# Reading the interface of a minibinder for aspartate 1-decarboxylase

The binder covers a patch of bacterial aspartate 1-decarboxylase built from short stretches of strand and neighboring loops, where threonines, prolines and glycines lie among charged side chains. It is a 92-residue minibinder that faces this surface with two helices.

Target sequence: MLVKALKAKIHRATVTDAELNYPGSVAIDTNLLKASGIRPYEEVLLANINNGERVETYVVPAPEGSGRIGILGAAARKFEPGDIVIIINFGYYSPEEMEKHKPVVVVADDKNGIAKTM

Starting binder sequence: GYIKNMAAKEAAQLRDSAMDAYRAGMALERKDPNNQRVKNARYMVVSVHLKFVDALEKYANDPAKLLKKVRELAAELAKIEKIIAELQKELQ

Computed backbone of the complex, before any changes:
Amino acid sequence: MLVKALKAKIHRATVTDAELNYPGSVAIDTNLLKASGIRPYEEVLLANINNGERVETYVVPAPEGSGRIGILGAAARKFEPGDIVIIINFGYYSPEEMEKHKPVVVVADDKNGIAKTM
Amino acid sequence: GYIKNMAAKEAAQLRDSAMDAYRAGMALERKDPNNQRVKNARYMVVSVHLKFVDALEKYANDPAKLLKKVRELAAELAKIEKIIAELQKELQ
């Protein structure tokens, strides 16, 4: 029996672009992926703080140091550049793994850099 | 070297300025959601930032070309920042 639990979160990143004419994904600056441990093609839940919208999608990398948070595909209708987003990543753990599990939370600064890691 | 360090520094500055412009444009849209000049300025910021992202990929191993492109895009962004400043004054 596996338990679905928070693996990682990128807290309060700024959306930089939203593009309908791409396969559904979210492009995330590789600096944030490295800090959070979220890997390309993993599933994330995007929660838009500005409008309350939520969408599930998968991650693609953006260049290190770009500051990019790009919402691609149909989900782009739910985001505007400048919106603040929470990017939530889950994993599946055995009960034994859950006893020692510590999720990684990366707080983004206002430049989509790393303000802190918890 | 020297050129690589300068390109990295100026790229980070361009990223930071683009993020500030995203926030300023969003604030202006909240004040006047149907203002076409605000909408255009916001699209211009996105365009400059995407060109910057493309430059980072294209010139990953060419710091001199990256630096040149970053400076061109910074000049582009500065023009957009003037438009945003004018709109901030008009829509206060």
């Amino acid at each position: 029996m596996l338990v679905k639990a928070l693996k990682a979160k990128i807290h309060r990143a700024t959306v930089t672009d939203a593009e309908l004419n791409y396969p559904g994904s979210v492009a995330i600056d590789t600096n944030l992926l490295k800090a959070s441990g979220i890997r390309p093609y993993e599933e994330v839940l995007l929660a838009n703080i500005n409008n309350g919208e939520r969408v599930e999608t998968y991650v693609v990398p953006a260049p290190e140091g770009s500051g990019r948070i790009g919402i691609l595909g149909a989900a782009a209708r739910k985001f505007e550049p400048g919106d603040i987003v929470i990017i939530i990543n889950f994993g599946y753990y055995s009960p034994e793994e859950m006893e020692k599990h510590k999720p990684v939370v990366v707080v983004a600064d206002d430049k989509n850099g790393i303000a802190k890691t918890m | 070297g020297y050129i690589k360090n300068m390109a990295a520094k100026e790229a980070a500055q361009l990223r930071d300025s683009a993020m500030d412009a995203y926030r300023a444009g969003m604030a202006l849209e909240r004040k006047d959601p149907n203002n076409q000049r605000v909408k255009n300025a916001r699209y211009m910021v996105v365009s400059v930032h995407l060109k910057f992202v493309d430059a980072l990929e294209k010139y990953a191993n060419d710091p001199a070309k990256l630096l040149k492109k970053v400076r061109e895009l910074a000049a582009e962004l500065a023009k957009i920042e003037k438009i945003i400043a004018e709109l901030q004054k008009e829509l206060q």

All structures and outcomes here are computed, not measured, so every effect on binding is a prediction. Each trial mutates the best binder so far, called the incumbent, and is compared with it.

## Trial 1: H49Q

Binder H49, on helix 2, rests against target T16 and R68 and hydrogen-bonds to the backbone of target S66. True or false: is H49Q predicted to impair recognition?

Prediction: True, and severely. The variant has no reliable modelled placement. Glutamine can also hydrogen-bond, so the shape of the ring probably matters.

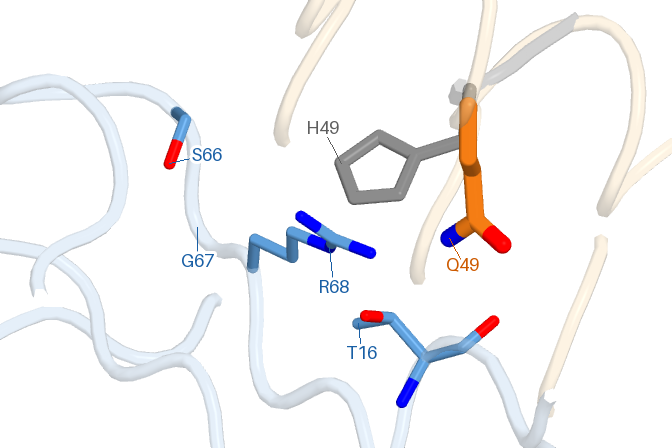
H49Q overlaid on the incumbent's pose, with the old side chain gray, the new one orange, and target T16, S66, G67 and R68 blue. Only one of the repeated predictions is pictured each time, with dashes for its possible hydrogen bonds; only those that persist from model to model count as bonds in the text.

## Trial 2: D16Q and F52V

Binder D16, on helix 1, touches target K111, while binder F52, on helix 2, touches target S66. Do D16Q and F52V bring stronger predicted binding?

Prediction: No, binding weakens greatly. No convincing pose emerges. The lost charge, the lost aromatic bulk or both could be responsible.

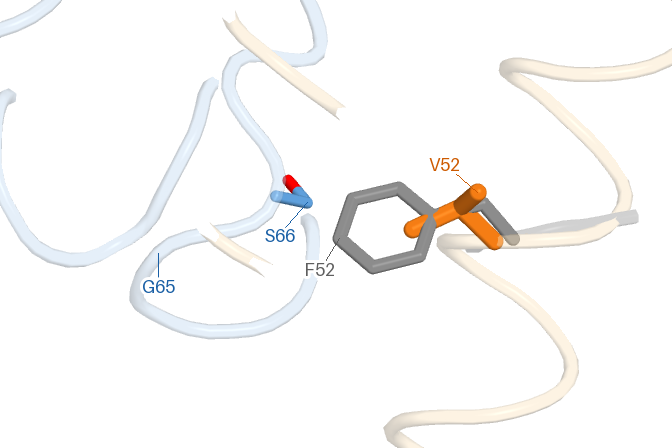
F52V superimposed on the incumbent's pose, beside target G65 and S66.

## Trial 3: A60K

Binder A60 lies in a loop and makes no lasting contact with the target. Is the A60K variant expected to be a stronger or weaker binder?

Prediction: Stronger, and it becomes the incumbent. The lysine makes no lasting contact either, so the contacts do not explain the gain.

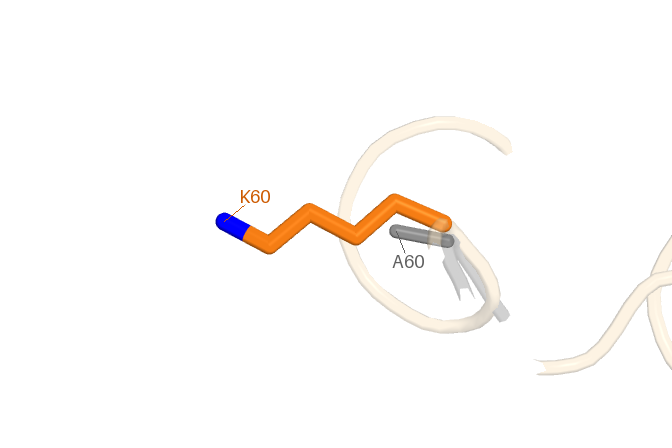
A60K, with no target residue near enough to draw.

## Trial 4: M19H and Y22K

On helix 1, binder M19 nestles against target T14, T16 and K111. Binder Y22 leans on target T16 and hydrogen-bonds to its backbone. Is modelled binding better with M19H and Y22K?

Prediction: No, far worse. The binder cannot be placed with confidence. Making both side chains more polar may spoil the packing around target T16, though their effects cannot be separated.

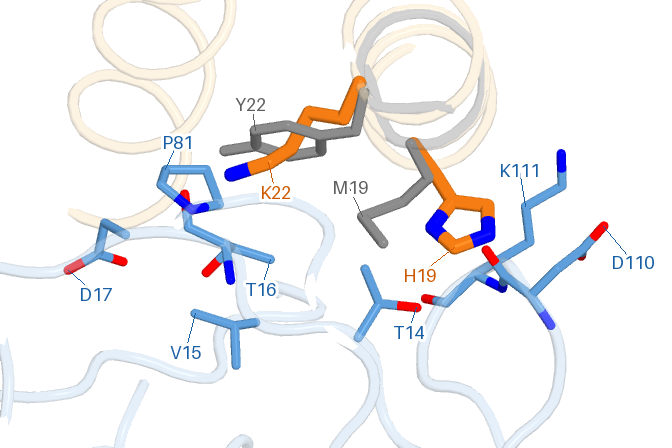
M19H and Y22K overlaid on the incumbent's pose, near target T14, T16, P81 and K111.

## Trial 5: R15L and L56K

Binder R15, on helix 1, lies along target S66 and G67. Binder L56, on helix 2, meets target P63 and S66. What do R15L and L56K do to the predicted interaction?

Prediction: They loosen it greatly, leaving no dependable pose. Removing a charge from one site and putting one beside a proline ring are both plausible causes.

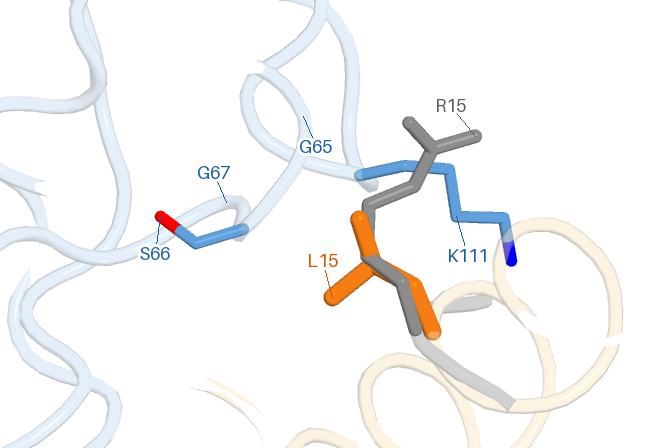
R15L superimposed on the incumbent's pose, near target S66, G67 and K111.

## Trial 6: D16Q

Binder D16 still sits against target K111. What does D16Q alone do to the computed strength of the complex?

Prediction: It weakens the complex sharply, and the pose becomes uncertain. The acid probably complements the target lysine's positive charge. D16Q could thus account for trial 2, leaving the effect of F52V unknown.

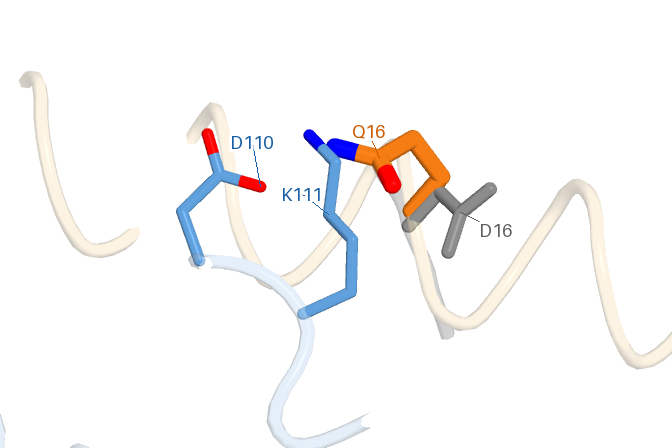
D16Q overlaid on the incumbent's pose, beside target D110 and K111.

## Trial 7: D20A

Binder D20, on helix 1, forms a salt bridge with target K111 but also lies near the like charge of target D110. True or false: is D20A predicted to impair recognition?

Prediction: True, by a wide margin. Alanine keeps no stable contact, and binder R23 loses its hydrogen bond to target T14. The salt bridge apparently outweighs any repulsion between the acids.

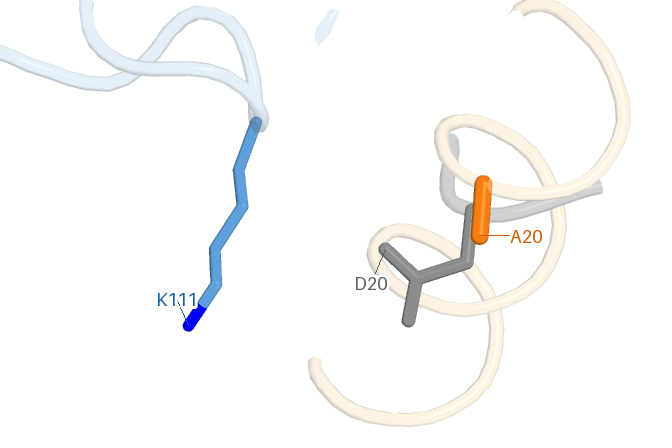
D20A beside target K111.

## Trial 8: M19L

Binder M19 fits among target T14, T16 and K111. Does M19L give stronger predicted binding than the incumbent's?

Prediction: No, binding weakens. Leucine touches the same residues, so the contacts alone do not say why. Flexible, unbranched methionine may follow this surface more closely.

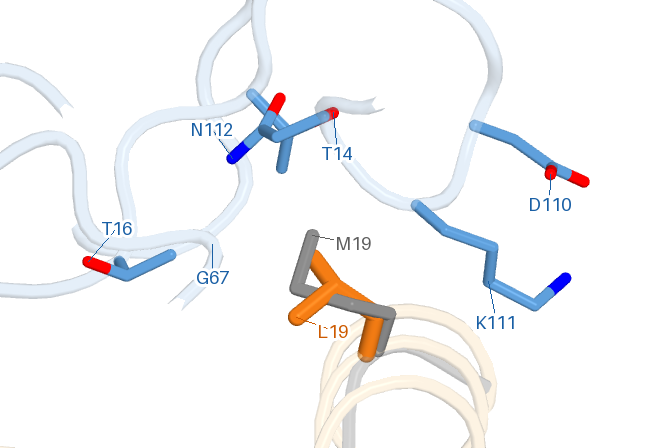
M19L among target T14, T16, K111 and N112.

## Trial 9: M26A

Binder M26, on helix 1, lies over target G82. Is the M26A variant modelled as a stronger or weaker binder?

Prediction: Weaker. Alanine has no persistent contact, and binder V46 parts from target D17. Glycine offers no side chain, so the binder probably has to supply the reach.

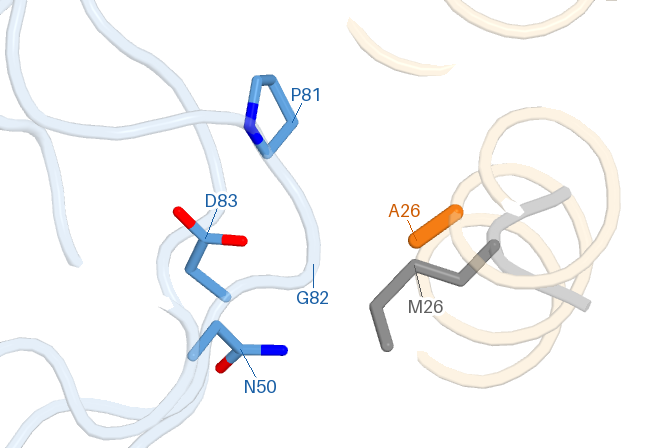
M26A near target N50, P81, G82 and D83.

## Trial 10: E29K

Binder E29, on helix 1, has no regular partner in the incumbent, although it lies near target E80 in the starting model. What does E29K do to the predicted interaction?

Prediction: It tightens it greatly, and the variant becomes the incumbent. Binder K29 forms a salt bridge with target E80, and replacing a like charge with an opposite one likely drives the gain. Binder M19 also reaches target N112 and binder L50 reaches target R68, while binder R23 loses its hydrogen bonds to target T14 and the D110 backbone.

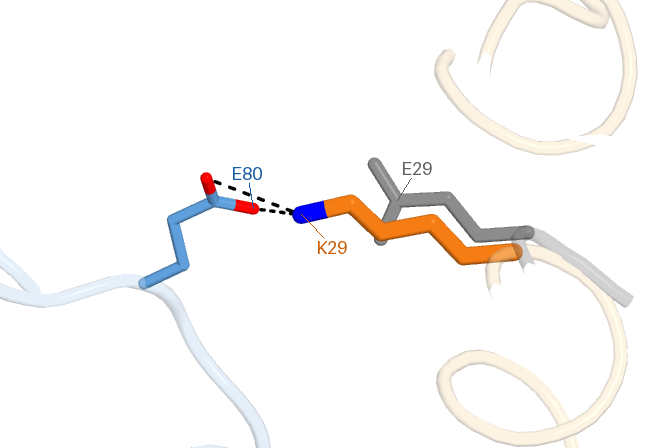
E29K beside target E80.

## Trial 11: E57R

Binder E57, on helix 2, only grazes target P63. Is the binder expected to bind better with E57R?

Prediction: No, much worse, with no trustworthy pose. So slight a contact does not explain the loss, though repulsion from nearby target R68 is one possibility.

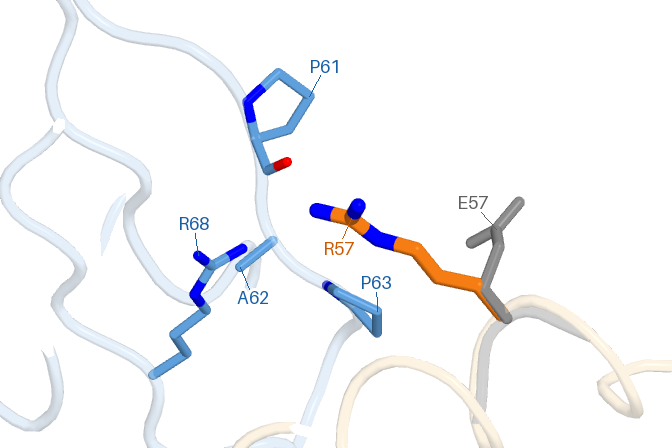
E57R overlaid on the incumbent's pose, near target P61, A62, P63 and R68.

## Trial 12: R15D

Binder R15 runs alongside target S66 and G67. What does R15D do to the modelled strength of the complex?

Prediction: It weakens it severely, and no clear binding arrangement remains. Aspartate may be too short to reach the loop, and its charge would suit backbone carbonyls poorly.

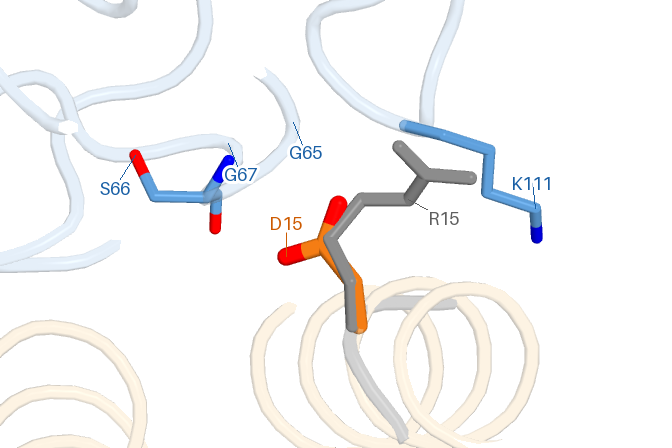
R15D superimposed on the incumbent's pose, near target S66, G67 and K111.

## Trial 13: R42H

Binder R42, on helix 2, makes a salt bridge with target E80 and a hydrogen bond to the backbone of target P81. True or false: is R42H predicted to impair recognition?

Prediction: True, and heavily. Histidine keeps the hydrogen bond and rests on target P81, but the salt bridge disappears. Binder M19 also loses target N112, and binder L50 loses target R68. The missing positive charge is the likeliest cause.

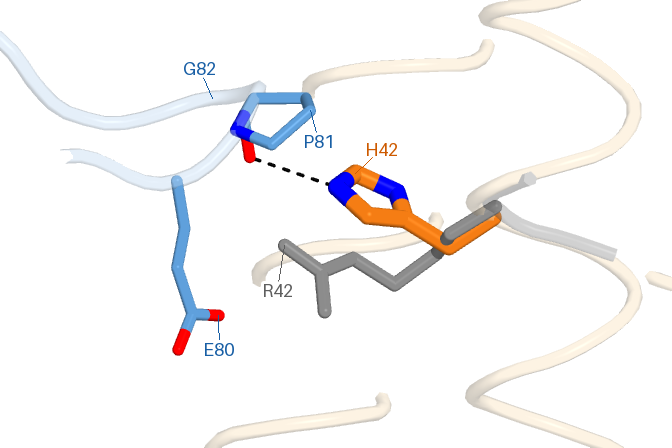
R42H beside target E80, P81 and G82.

## Trial 14: R15K and Y22I

Binder R15 touches target S66 and G67. Binder Y22 covers target T16 and P81 and hydrogen-bonds to the T16 backbone. Do R15K and Y22I bring stronger predicted binding?

Prediction: Yes, binding strengthens, and both mutations enter the incumbent. Binder K15 keeps the loop contacts and adds a hydrogen bond to the backbone of target K111. Binder I22 retains the packing without tyrosine's hydrogen bond. Elsewhere, binder R23 regains its bond to target T14, binder K29 settles against target E80, and binder L50 leaves target R68. The new backbone bond may help, but neither mutation can be credited alone.

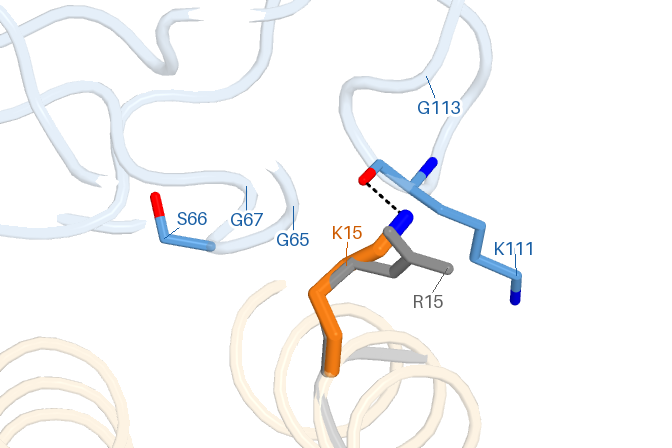
R15K among target S66, G67, K111 and G113.

## Trial 15: L56M

Binder L56 sits against target P63 and S66. Is the L56M variant predicted to be a stronger or weaker binder?

Prediction: Neither; it is about on par, and the incumbent stays. Methionine keeps those contacts and adds target G65. Either nonpolar side chain seems to cover this loop adequately.

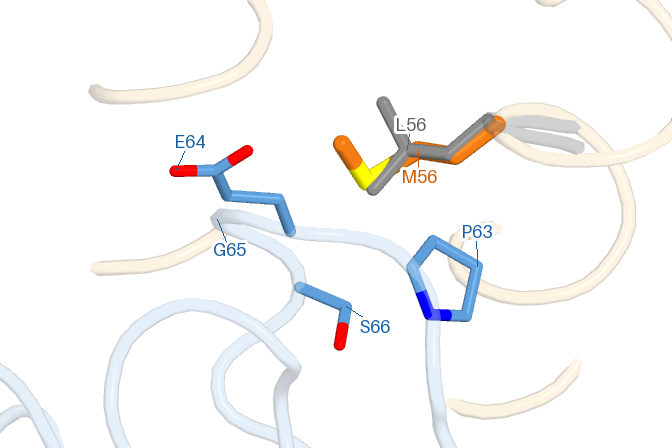
L56M beside target P63, E64, G65 and S66.

## Trial 16: V46Y and H49D

On helix 2, binder V46 contacts target D17 and P81, while binder H49 engages target T16, R68 and the S66 backbone. What do V46Y and H49D do to the computed interaction?

Prediction: They loosen it drastically, and the binder finds no credible placement. Losing the histidine may be enough, as trial 1 suggests, though tyrosine could also crowd the site.

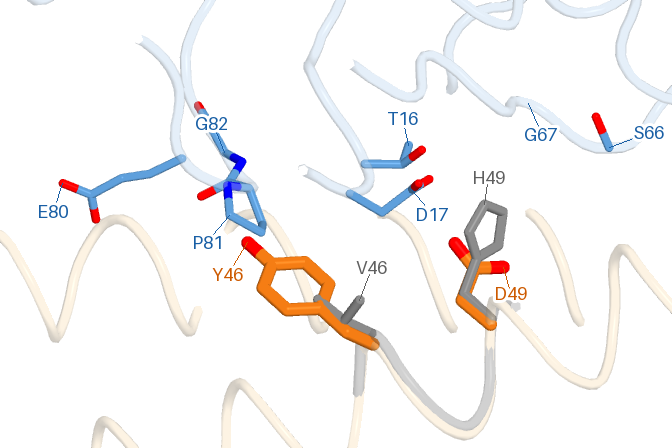
V46Y and H49D overlaid on the incumbent's pose, near target T16, D17, S66 and P81.

## Trial 17: V46N and L56Y

Binder V46 rests on target D17 and P81, and binder L56 on target P63 and S66. Is predicted binding better with V46N and L56Y?

Prediction: No, worse. Asparagine merely brushes target T16, D17, E19 and P81, while tyrosine covers target P63, G65 and S66. Target D110 gains a salt bridge with binder R23 and is no longer close to binder D20. Looser packing at binder position 46 is a likely cause, but V46N is not tested alone.

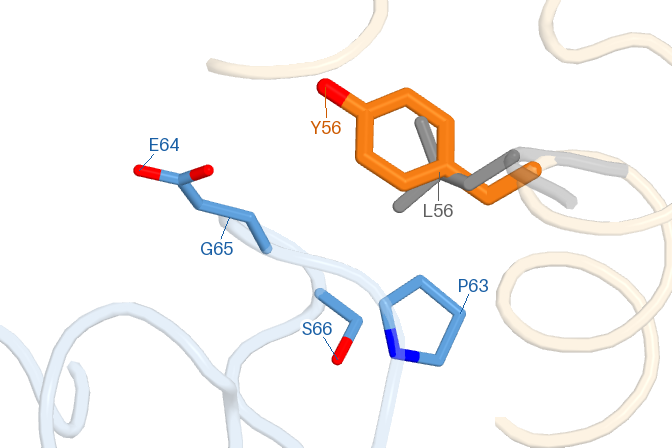
L56Y beside target P63, E64, G65 and S66.

## Trial 18: R23K

Binder R23, on helix 1, hydrogen-bonds to target T14 and lies against target D110. What does R23K do to the predicted strength of the complex?

Prediction: Nothing notable, so the incumbent stays. Lysine still touches target D110 but lacks the hydrogen bond, which therefore seems to contribute little.

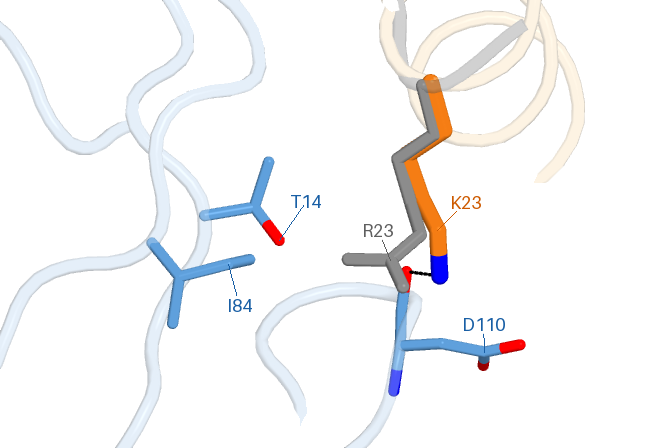
R23K near target T14, I84 and D110.

## The resulting design

The best design is the variant from trial 14, carrying R15K, Y22I, E29K and A60K. It is predicted to bind far better than the starting design, and its interface is modelled with confidence.

Final binder sequence: GYIKNMAAKEAAQLKDSAMDAIRAGMALKRKDPNNQRVKNARYMVVSVHLKFVDALEKYKNDPAKLLKKVRELAAELAKIEKIIAELQKELQ

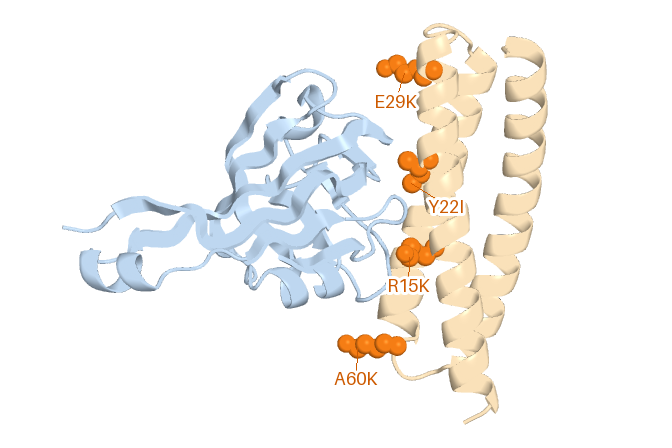
The final complex, with the target pale blue, the binder pale orange, and side chains that differ from the start as orange spheres.

## What this target wants from a binder

The predictions favor matched charges: acids at binder positions 16 and 20 facing target K111, and lysine at 29 and arginine at 42 facing target E80. They also favor a long, positive side chain at binder position 15, while either arginine or lysine serves at 23. Lysine at binder position 60 is favored for reasons the contacts do not reveal.

For packing, the models favor binder M19 against target T14 and T16, binder M26 over target G82, and binder H49 against target T16 and R68. Paired mutations suggest, less firmly, a hydrophobic side chain at binder position 22 and a compact nonpolar one at 46. Binder position 56 accepts leucine or methionine.

The predictions argue against neutralizing the charged partners of target K111 or E80, reversing the charge at binder positions 15 or 57, shortening the interface methionines, or replacing binder H49. An added contact alone does not ensure better predicted binding: the side chain's charge and shape need to suit the surface it meets.